Design review of a nanobody against a bacterial VOC domain-containing protein

The target was a VOC domain-containing protein from bacteria.

Target sequence: MKQPIIGQFCWNELATNDVRKAKDFYAKVLGWEFKEIQSDDMTYTLIRSSDMECGGIWQIPTEQKEHIPPHWMAYILVHDVHETLEKAKKHGAAEVKGVTAAGDMGQFAIIMDPTGAHIAFWEPNNKAAK

Starting nanobody, numbered sequentially along the chain: DVQLVESGGGLVQPGGSLRLSCAASGFTSSISAMGWFRQAPGKEREFIGAISLRGGTTYYAVSEKGRFTISRDNSKNTLYLQMNSLRPEDTAVYYCAAGGWYGPGFGAEIGFAYWGQGTLVTVSS

Folding the sequences together gives this model.
Amino acid sequence: MKQPIIGQFCWNELATNDVRKAKDFYAKVLGWEFKEIQSDDMTYTLIRSSDMECGGIWQIPTEQKEHIPPHWMAYILVHDVHETLEKAKKHGAAEVKGVTAAGDMGQFAIIMDPTGAHIAFWEPNNKAAK
Amino acid sequence: DVQLVESGGGLVQPGGSLRLSCAASGFTSSISAMGWFRQAPGKEREFIGAISLRGGTTYYAVSEKGRFTISRDNSKNTLYLQMNSLRPEDTAVYYCAAGGWYGPGFGAEIGFAYWGQGTLVTVSS
């Protein structure tokens, strides 16, 4: 699989109220398979199609159900998520979610672009601790 | 150049244990994770687990939880996979991989740009 580079789409994620129902639906429609990954108390569902990972599925916490509608989110690889977020805001984006850590894997931010569409920026935590 | 060399594979009886090693060299600062995958004959390659090199957090496929343990020796840049209670269905080529995280998904194969040659594990009576 070709690795993404800065500025390219790097991940796709379904946020849903019902992971089991979503898995059943996409398995029947697309033949997707799934693997659950766990670290401590956190579980994440990976989406697999034969010979390729396609993205992930995240369960929307029950307390946020009325504030976060189910949706697909695309992630774009960036060098510095703080810098990219500030640049996006300067060019007309609204901040939907500020820079947020995803465990020790990296950090992301979510914006609404000037046309009203949501997108996430991803900065991997693969830099030396500096 | 990034190089990953697995070792420790072999024949083991059901119920036995085996420890795999992956010697790593040539890492750049952009490499932040190492992991283990396996591929049984005629099957897709599957994720076993990974470790974050920066924070040491481990991530496991739920199906492998409790039998397999990932650890590393930072001073030797060596990744280990301890496998216990082995079953015939664990027969596979085991691969060490290294890379970075390309999203909040734990253990995503797409983030692993560098792969070892694999080491064969056969679990047979």

All structures and binding outcomes described here were predicted by computation, and none was measured in an experiment.

The first candidate made two CDR3 edits, P104→Y and F106→S, with the starting nanobody as the template. Once they were in place, the binder was predicted to hold the target more loosely. In the template, P104 had rested against target W11, Y75 and W122, and F106 against target I37, M42, Y44 and M105. The candidate could not be placed reliably, so its new contacts were unknown. A bulky tyrosine may have crowded the first patch, or a small polar serine may have left the second uncovered. Neither edit was kept.

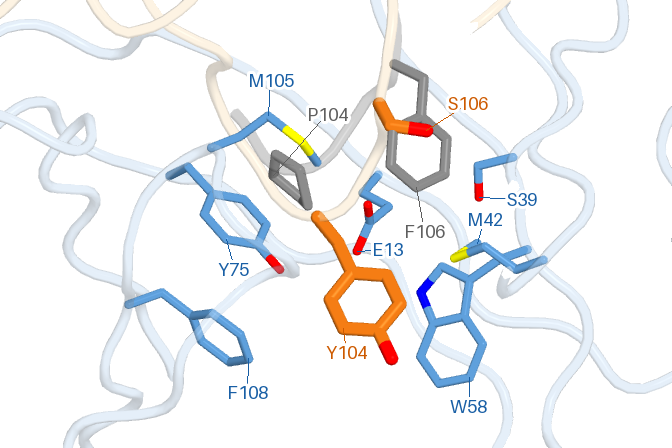
P104→Y and F106→S near target M42, W58, Y75 and M105, with old side chains in gray, new ones in orange and target residues in blue. Only one of the repeated predictions is pictured each time, with dashes for its possible hydrogen bonds; only those that persist from model to model count as bonds in the text.

The next candidate paired S52→N in CDR2 with I110→H in CDR3, and the call was that predicted binding went up. Binder S52 had hydrogen-bonded to target D104. The longer asparagine kept that bond, reached the backbone of D104 and packed against the residue. Histidine at 110 preserved the isoleucine's packing with target M1 and W11 and its backbone bond to Q3, while giving up a bond to target E53 and gaining one to the backbone of C10. Binder R54 also picked up contact with target N126 and A128. Either edit could have supplied the gain, and both entered the template.

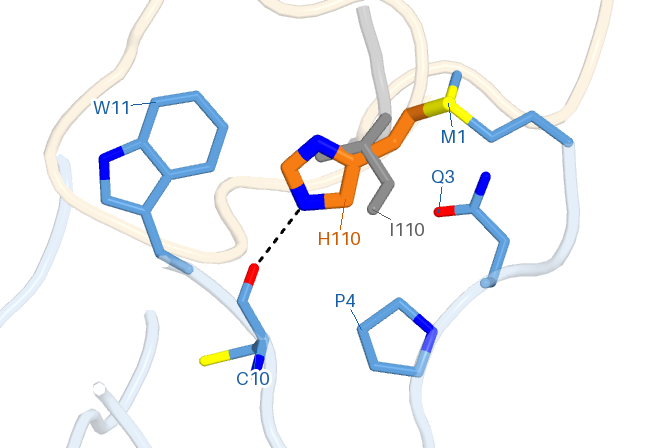
I110→H beside target M1, Q3, P4, C10 and W11.

As far as predicted binding went, the single CDR3 edit G103→V was highly detrimental. The glycine had only grazed target W11, M105 and W122, and no dependable arrangement emerged for the valine candidate. Glycine takes little room and allows unusual backbone angles, so this version of the loop may have been unable to accommodate a branched side chain there. The template was unchanged.

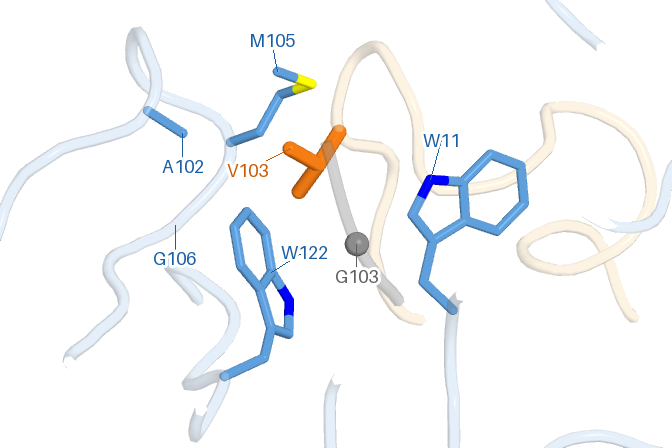
G103→V laid onto the earlier design's pose, near target W11, M105 and W122.

The binder with Y102→F and A108→L, both in CDR3, was expected to bind far less avidly than the template. Y102 had lain against target Q3, P4 and L77, and A108 against target W11. The edits removed a hydroxyl and enlarged a small side chain, and the resulting complex was too uncertain to read. Crowding beside the target tryptophan was plausible, although the lost hydroxyl could also have mattered. Both edits were dropped.

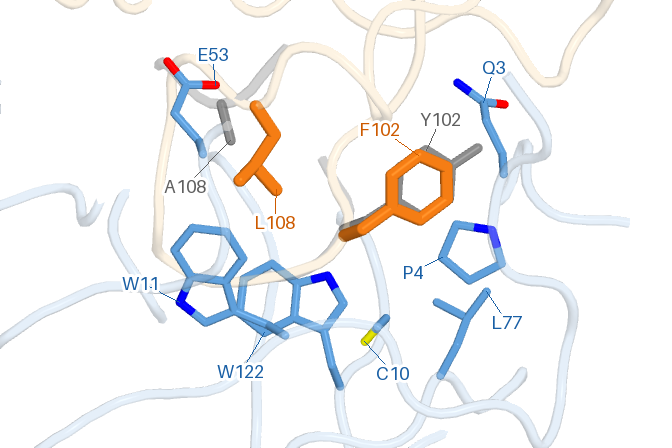
Y102→F and A108→L with target Q3, P4, W11, E53 and L77.

For G55→K in CDR2 together with Y102→F, G103→L and P104→N in CDR3, the computed binding verdict was strongly unfavorable. G55 had sat at the edge of target D104, and G103 had made only light contact. Y102 had packed with target Q3, P4 and L77, and P104 with the aromatic group of target W11, Y75 and W122. The candidate found no trustworthy position on the target. A polar asparagine probably suited those rings less well than proline did, but the loss could not be assigned to one edit, and none was retained.

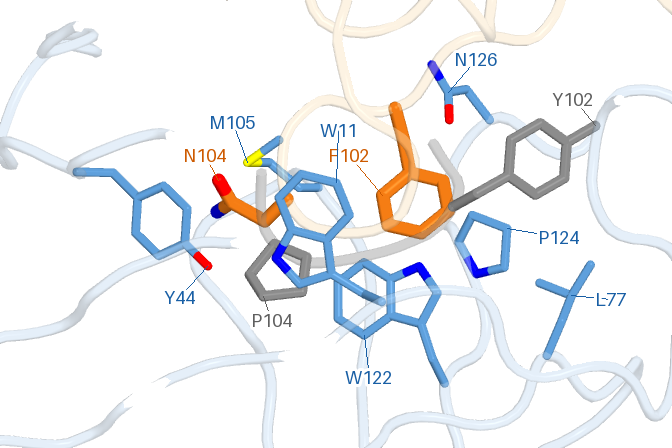
P104→N and Y102→F among target W11, Y44, L77, W122 and P124.

With N52→S in CDR2 and G103→P in CDR3, the nanobody was modelled as binding more loosely. The first edit removed the asparagine that had engaged both the side chain and backbone of target D104. The second put a rigid ring where glycine had skimmed target W11, M105 and W122. That restriction may have distorted the loop, but the new contacts could not be established. The template stood.

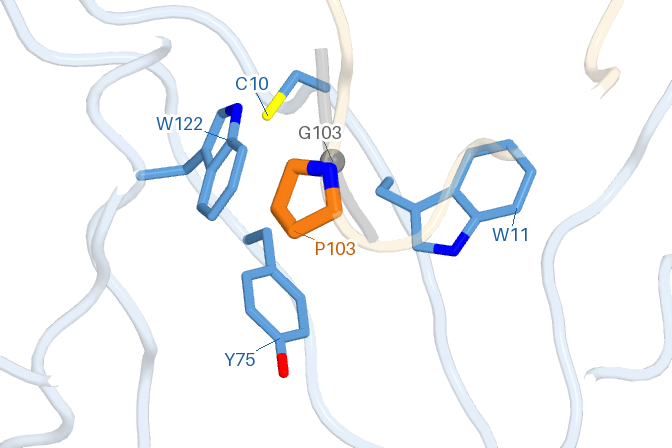
G103→P near target C10, W11, Y75 and W122.

The call for G107→F, alone in CDR3, was that predicted binding went down. G107 had only brushed target L46 and E53, and the phenylalanine candidate had no well-defined binding mode. Light contact evidently did not guarantee room for an aromatic ring, or perhaps the loop needed glycine's flexibility at this point. The glycine stayed.

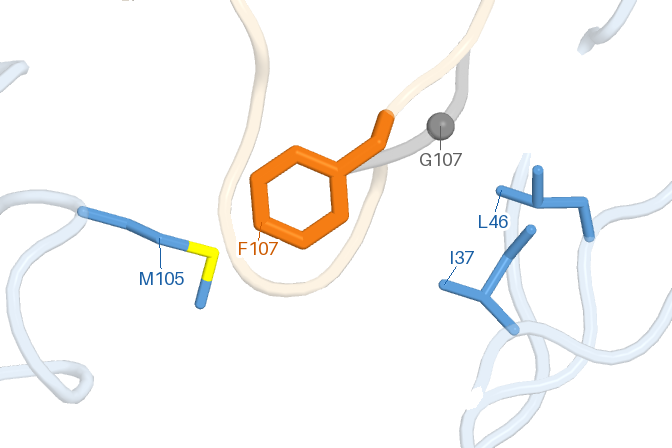
G107→F with target I37, L46 and M105.

In terms of modelled binding, combining R54→S and T58→N in CDR2 with G103→P and G105→I in CDR3 was very harmful. Binder R54 had run along target N126 to A129, packing there and hydrogen-bonding to the backbone, while the backbone of T58 had bonded to target S39. Both glycines had lain lightly against target W11. Serine lacks arginine's reach, and the CDR3 edits added stiffness and bulk, but without a credible complex these remained possible causes only. All four were discarded.

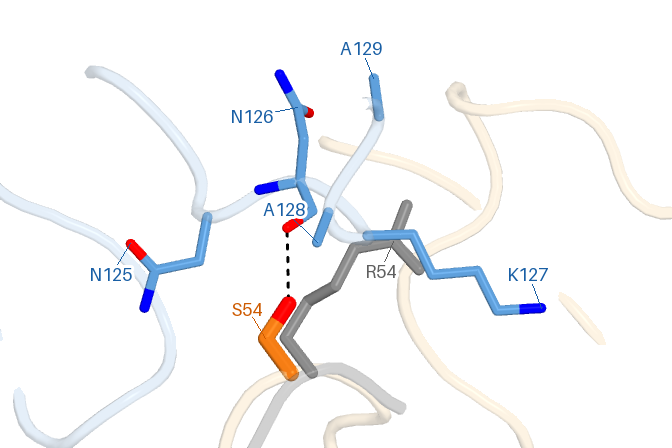
R54→S alongside target N125, N126, K127, A128 and A129.

A binder carrying only F106→Q in CDR3 was predicted to bind much less avidly than the template. The phenylalanine had covered target I37, Q38, M42, Y44 and M105, a largely hydrophobic surface. Where the glutamine would sit was unresolved, but its amide would be costly to bury without hydrogen-bond partners. Together with the earlier serine candidate, this suggested that polar side chains were a poor match here. The edit was not kept.

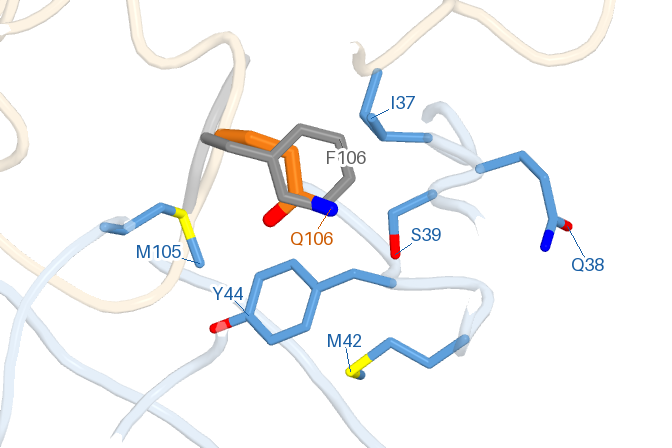
F106→Q at target I37, Q38, M42, Y44 and M105.

For F106→P at the same position, the predicted binding verdict was favorable. Proline retained the packing with target I37, M42, Y44 and M105 and gave up only Q38. Elsewhere, binder A61 met target K35, binder H110 met target P4, and binder E44 no longer sat near the like charge of target E33. The patch apparently needed a nonpolar partner but not necessarily an aromatic one, and proline may also have steadied a useful bend in CDR3. This candidate became the template.

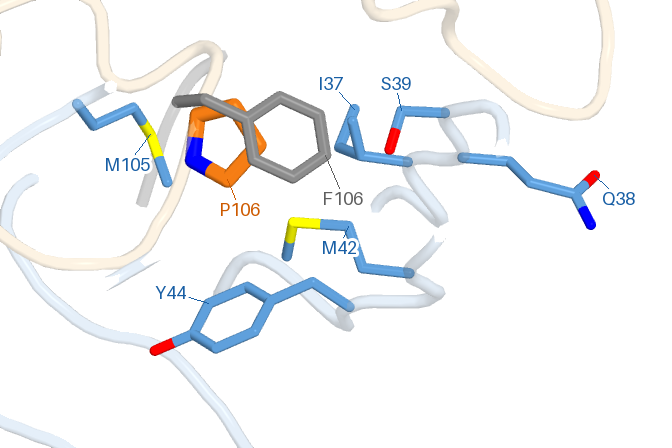
F106→P at target I37, Q38, M42, Y44 and M105.

Once R54→N and G55→F in CDR2 and Y102→K and A113→Y in CDR3 were introduced, the predicted grip on the target was far looser. R54 had bonded to the backbone of target K127, G55 had just reached target D104, and A113 had touched target Q3. Y102 had spanned target Q3, P4, L77 and P124, a mostly nonpolar setting that probably disfavored a charged lysine. The two new aromatic rings might also have been too large. No reliable structure distinguished these explanations, and the template was retained.

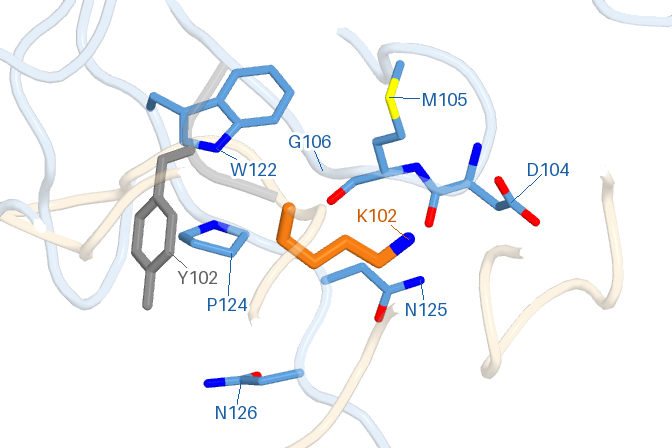
Y102→K laid onto the earlier design's pose, near target M105, W122, P124 and N126.

Another candidate combined N52→S in CDR2 with G103→V, G105→A and A108→S in CDR3, and here computed binding was up. Serine at 52 kept a hydrogen bond to target D104 but lost the asparagine's additional contacts. Where the glycines had hardly touched, V103 now packed with target C10 and W11, and A105 with target W11 and Y44. S108 held the alanine's contact with W11 and added a hydrogen bond to target E53. Binder S29, E44 and G100 gained contacts with target A128, D51 and N126, respectively, while packing with target K35, L77 and P4 was lost from binder A61, Y102 and H110.

All four edits were carried forward, including the valine that had been so damaging alone. Its effect seemed to depend on its surroundings, which now included binder P106 and the accompanying edits, though no candidate isolated which of them made the difference.

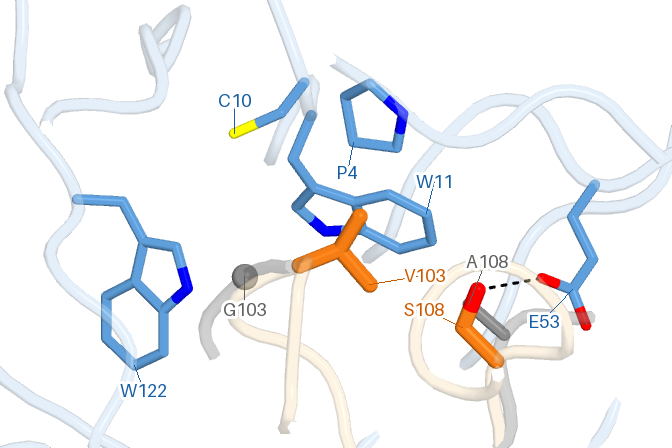
G103→V and A108→S with target C10, W11, E53 and W122.

As far as expected binding went, S32→I in CDR1 with H110→L in CDR3 was beneficial. S32 had bonded to the backbone of target N125 and touched N126, whereas isoleucine packed along P124, N125 and N126. H110 had by then been touching only target M1, and leucine restored packing with target W11 and the backbone bond to Q3. Binder R54 gained a bond to the backbone of target N125 and Y102 regained target L77 and P124, although G100 lost its bond to N126. Broader nonpolar packing at either site may have explained the gain, and both edits joined the template.

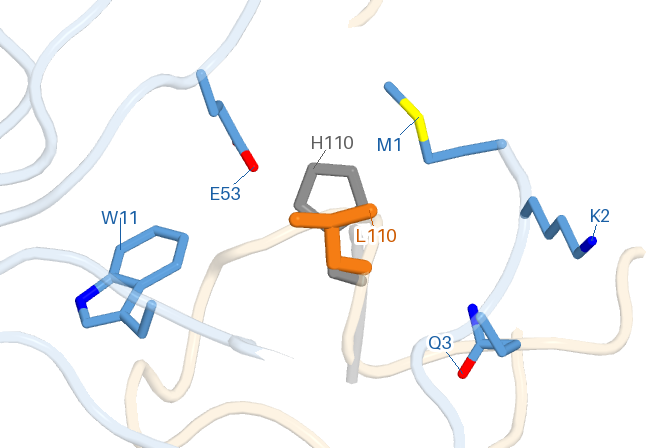
H110→L beside target M1, K2, Q3, W11 and E53.

The binder with V103→A in CDR3 was expected to bind less avidly than the template. Alanine still touched target W11 but no longer reached C10. This single edit indicated that valine contributed in the remodelled loop, probably by filling space that a methyl group left open. Valine was kept.

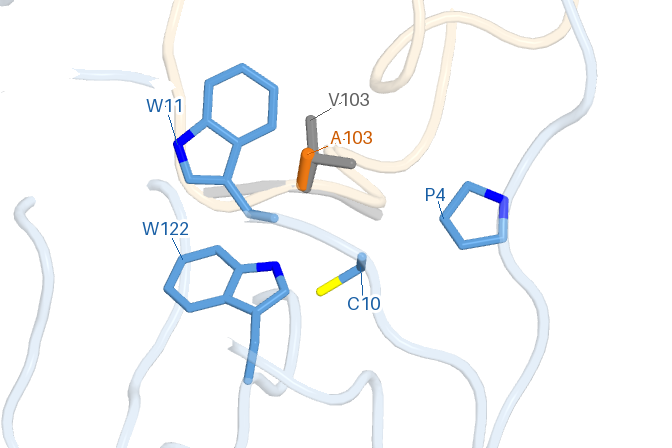
V103→A near target P4, C10, W11 and W122.

For R54→K and G55→K in CDR2 with W101→K and Y102→A in CDR3, the modelled binding verdict was unfavorable. Lysine at 54 lost the arginine's hold on target N125 and found no lasting partner. K55 packed against target D104, but the backbone bonds to that residue from binder positions 55 and 57 disappeared. K101 preserved the tryptophan's contacts with target M105 and W122, while A102 kept target P4 and lost L77 and P124. The losses in CDR2 and at 102 were the likelier causes, though the edits were not separated. None was adopted.

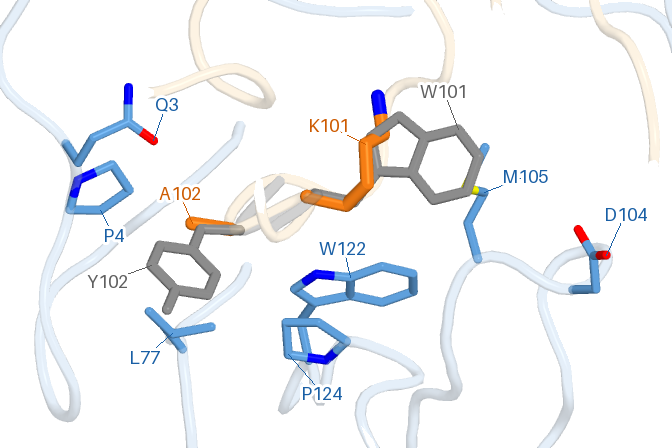
Y102→A and W101→K with target P4, L77, M105, W122 and P124.

The best design overall carried S32→I, G103→V, G105→A, F106→P, A108→S and I110→L, with position 52 back at its original serine. It was predicted to bind far better than the starting nanobody, and its interface was modelled with confidence.

Final sequence: DVQLVESGGGLVQPGGSLRLSCAASGFTSSIIAMGWFRQAPGKEREFIGAISLRGGTTYYAVSEKGRFTISRDNSKNTLYLQMNSLRPEDTAVYYCAAGGWYVPAPGSELGFAYWGQGTLVTVSS

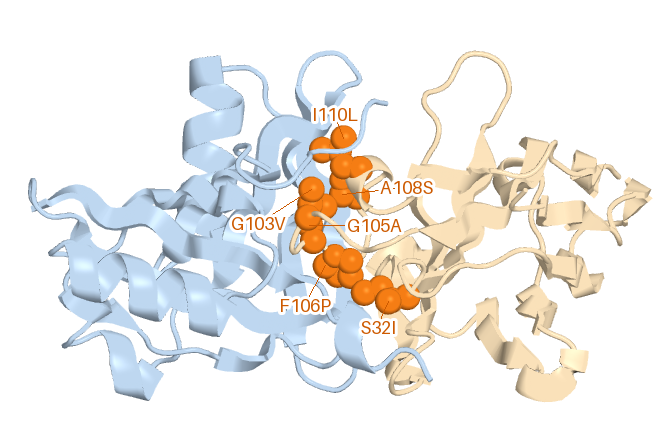
The whole final complex, with the target in pale blue, the binder in pale orange and side chains that differ from the start as orange spheres.

Overall, the predictions favored a CDR3 fitted closely around target W11, using binder V103, P104, A105, S108 and L110. These were small or medium nonpolar side chains, apart from the serine that bonded to target E53. Position 106 did best with proline against target Y44 and M105, and tyrosine at 102 bridged target P4, L77 and P124. Outside CDR3, the favored design set nonpolar I32 and long, polar R54 against the target segment around N125, and small hydroxyl side chains at 52 and 57 against target D104. Framework Y60 and V62, never edited, paired backbone to backbone with target Q38 and E36.

The predictions argued against polar residues at binder position 106 and a large ring at 107. Candidates that replaced Y102, P104 or R54, or put bulky residues at 105 or 108, also fared worse, although always alongside other edits. Position 103 favored valine only in the remodelled loop, so an edit that failed alone was worth revisiting after its neighbors had changed.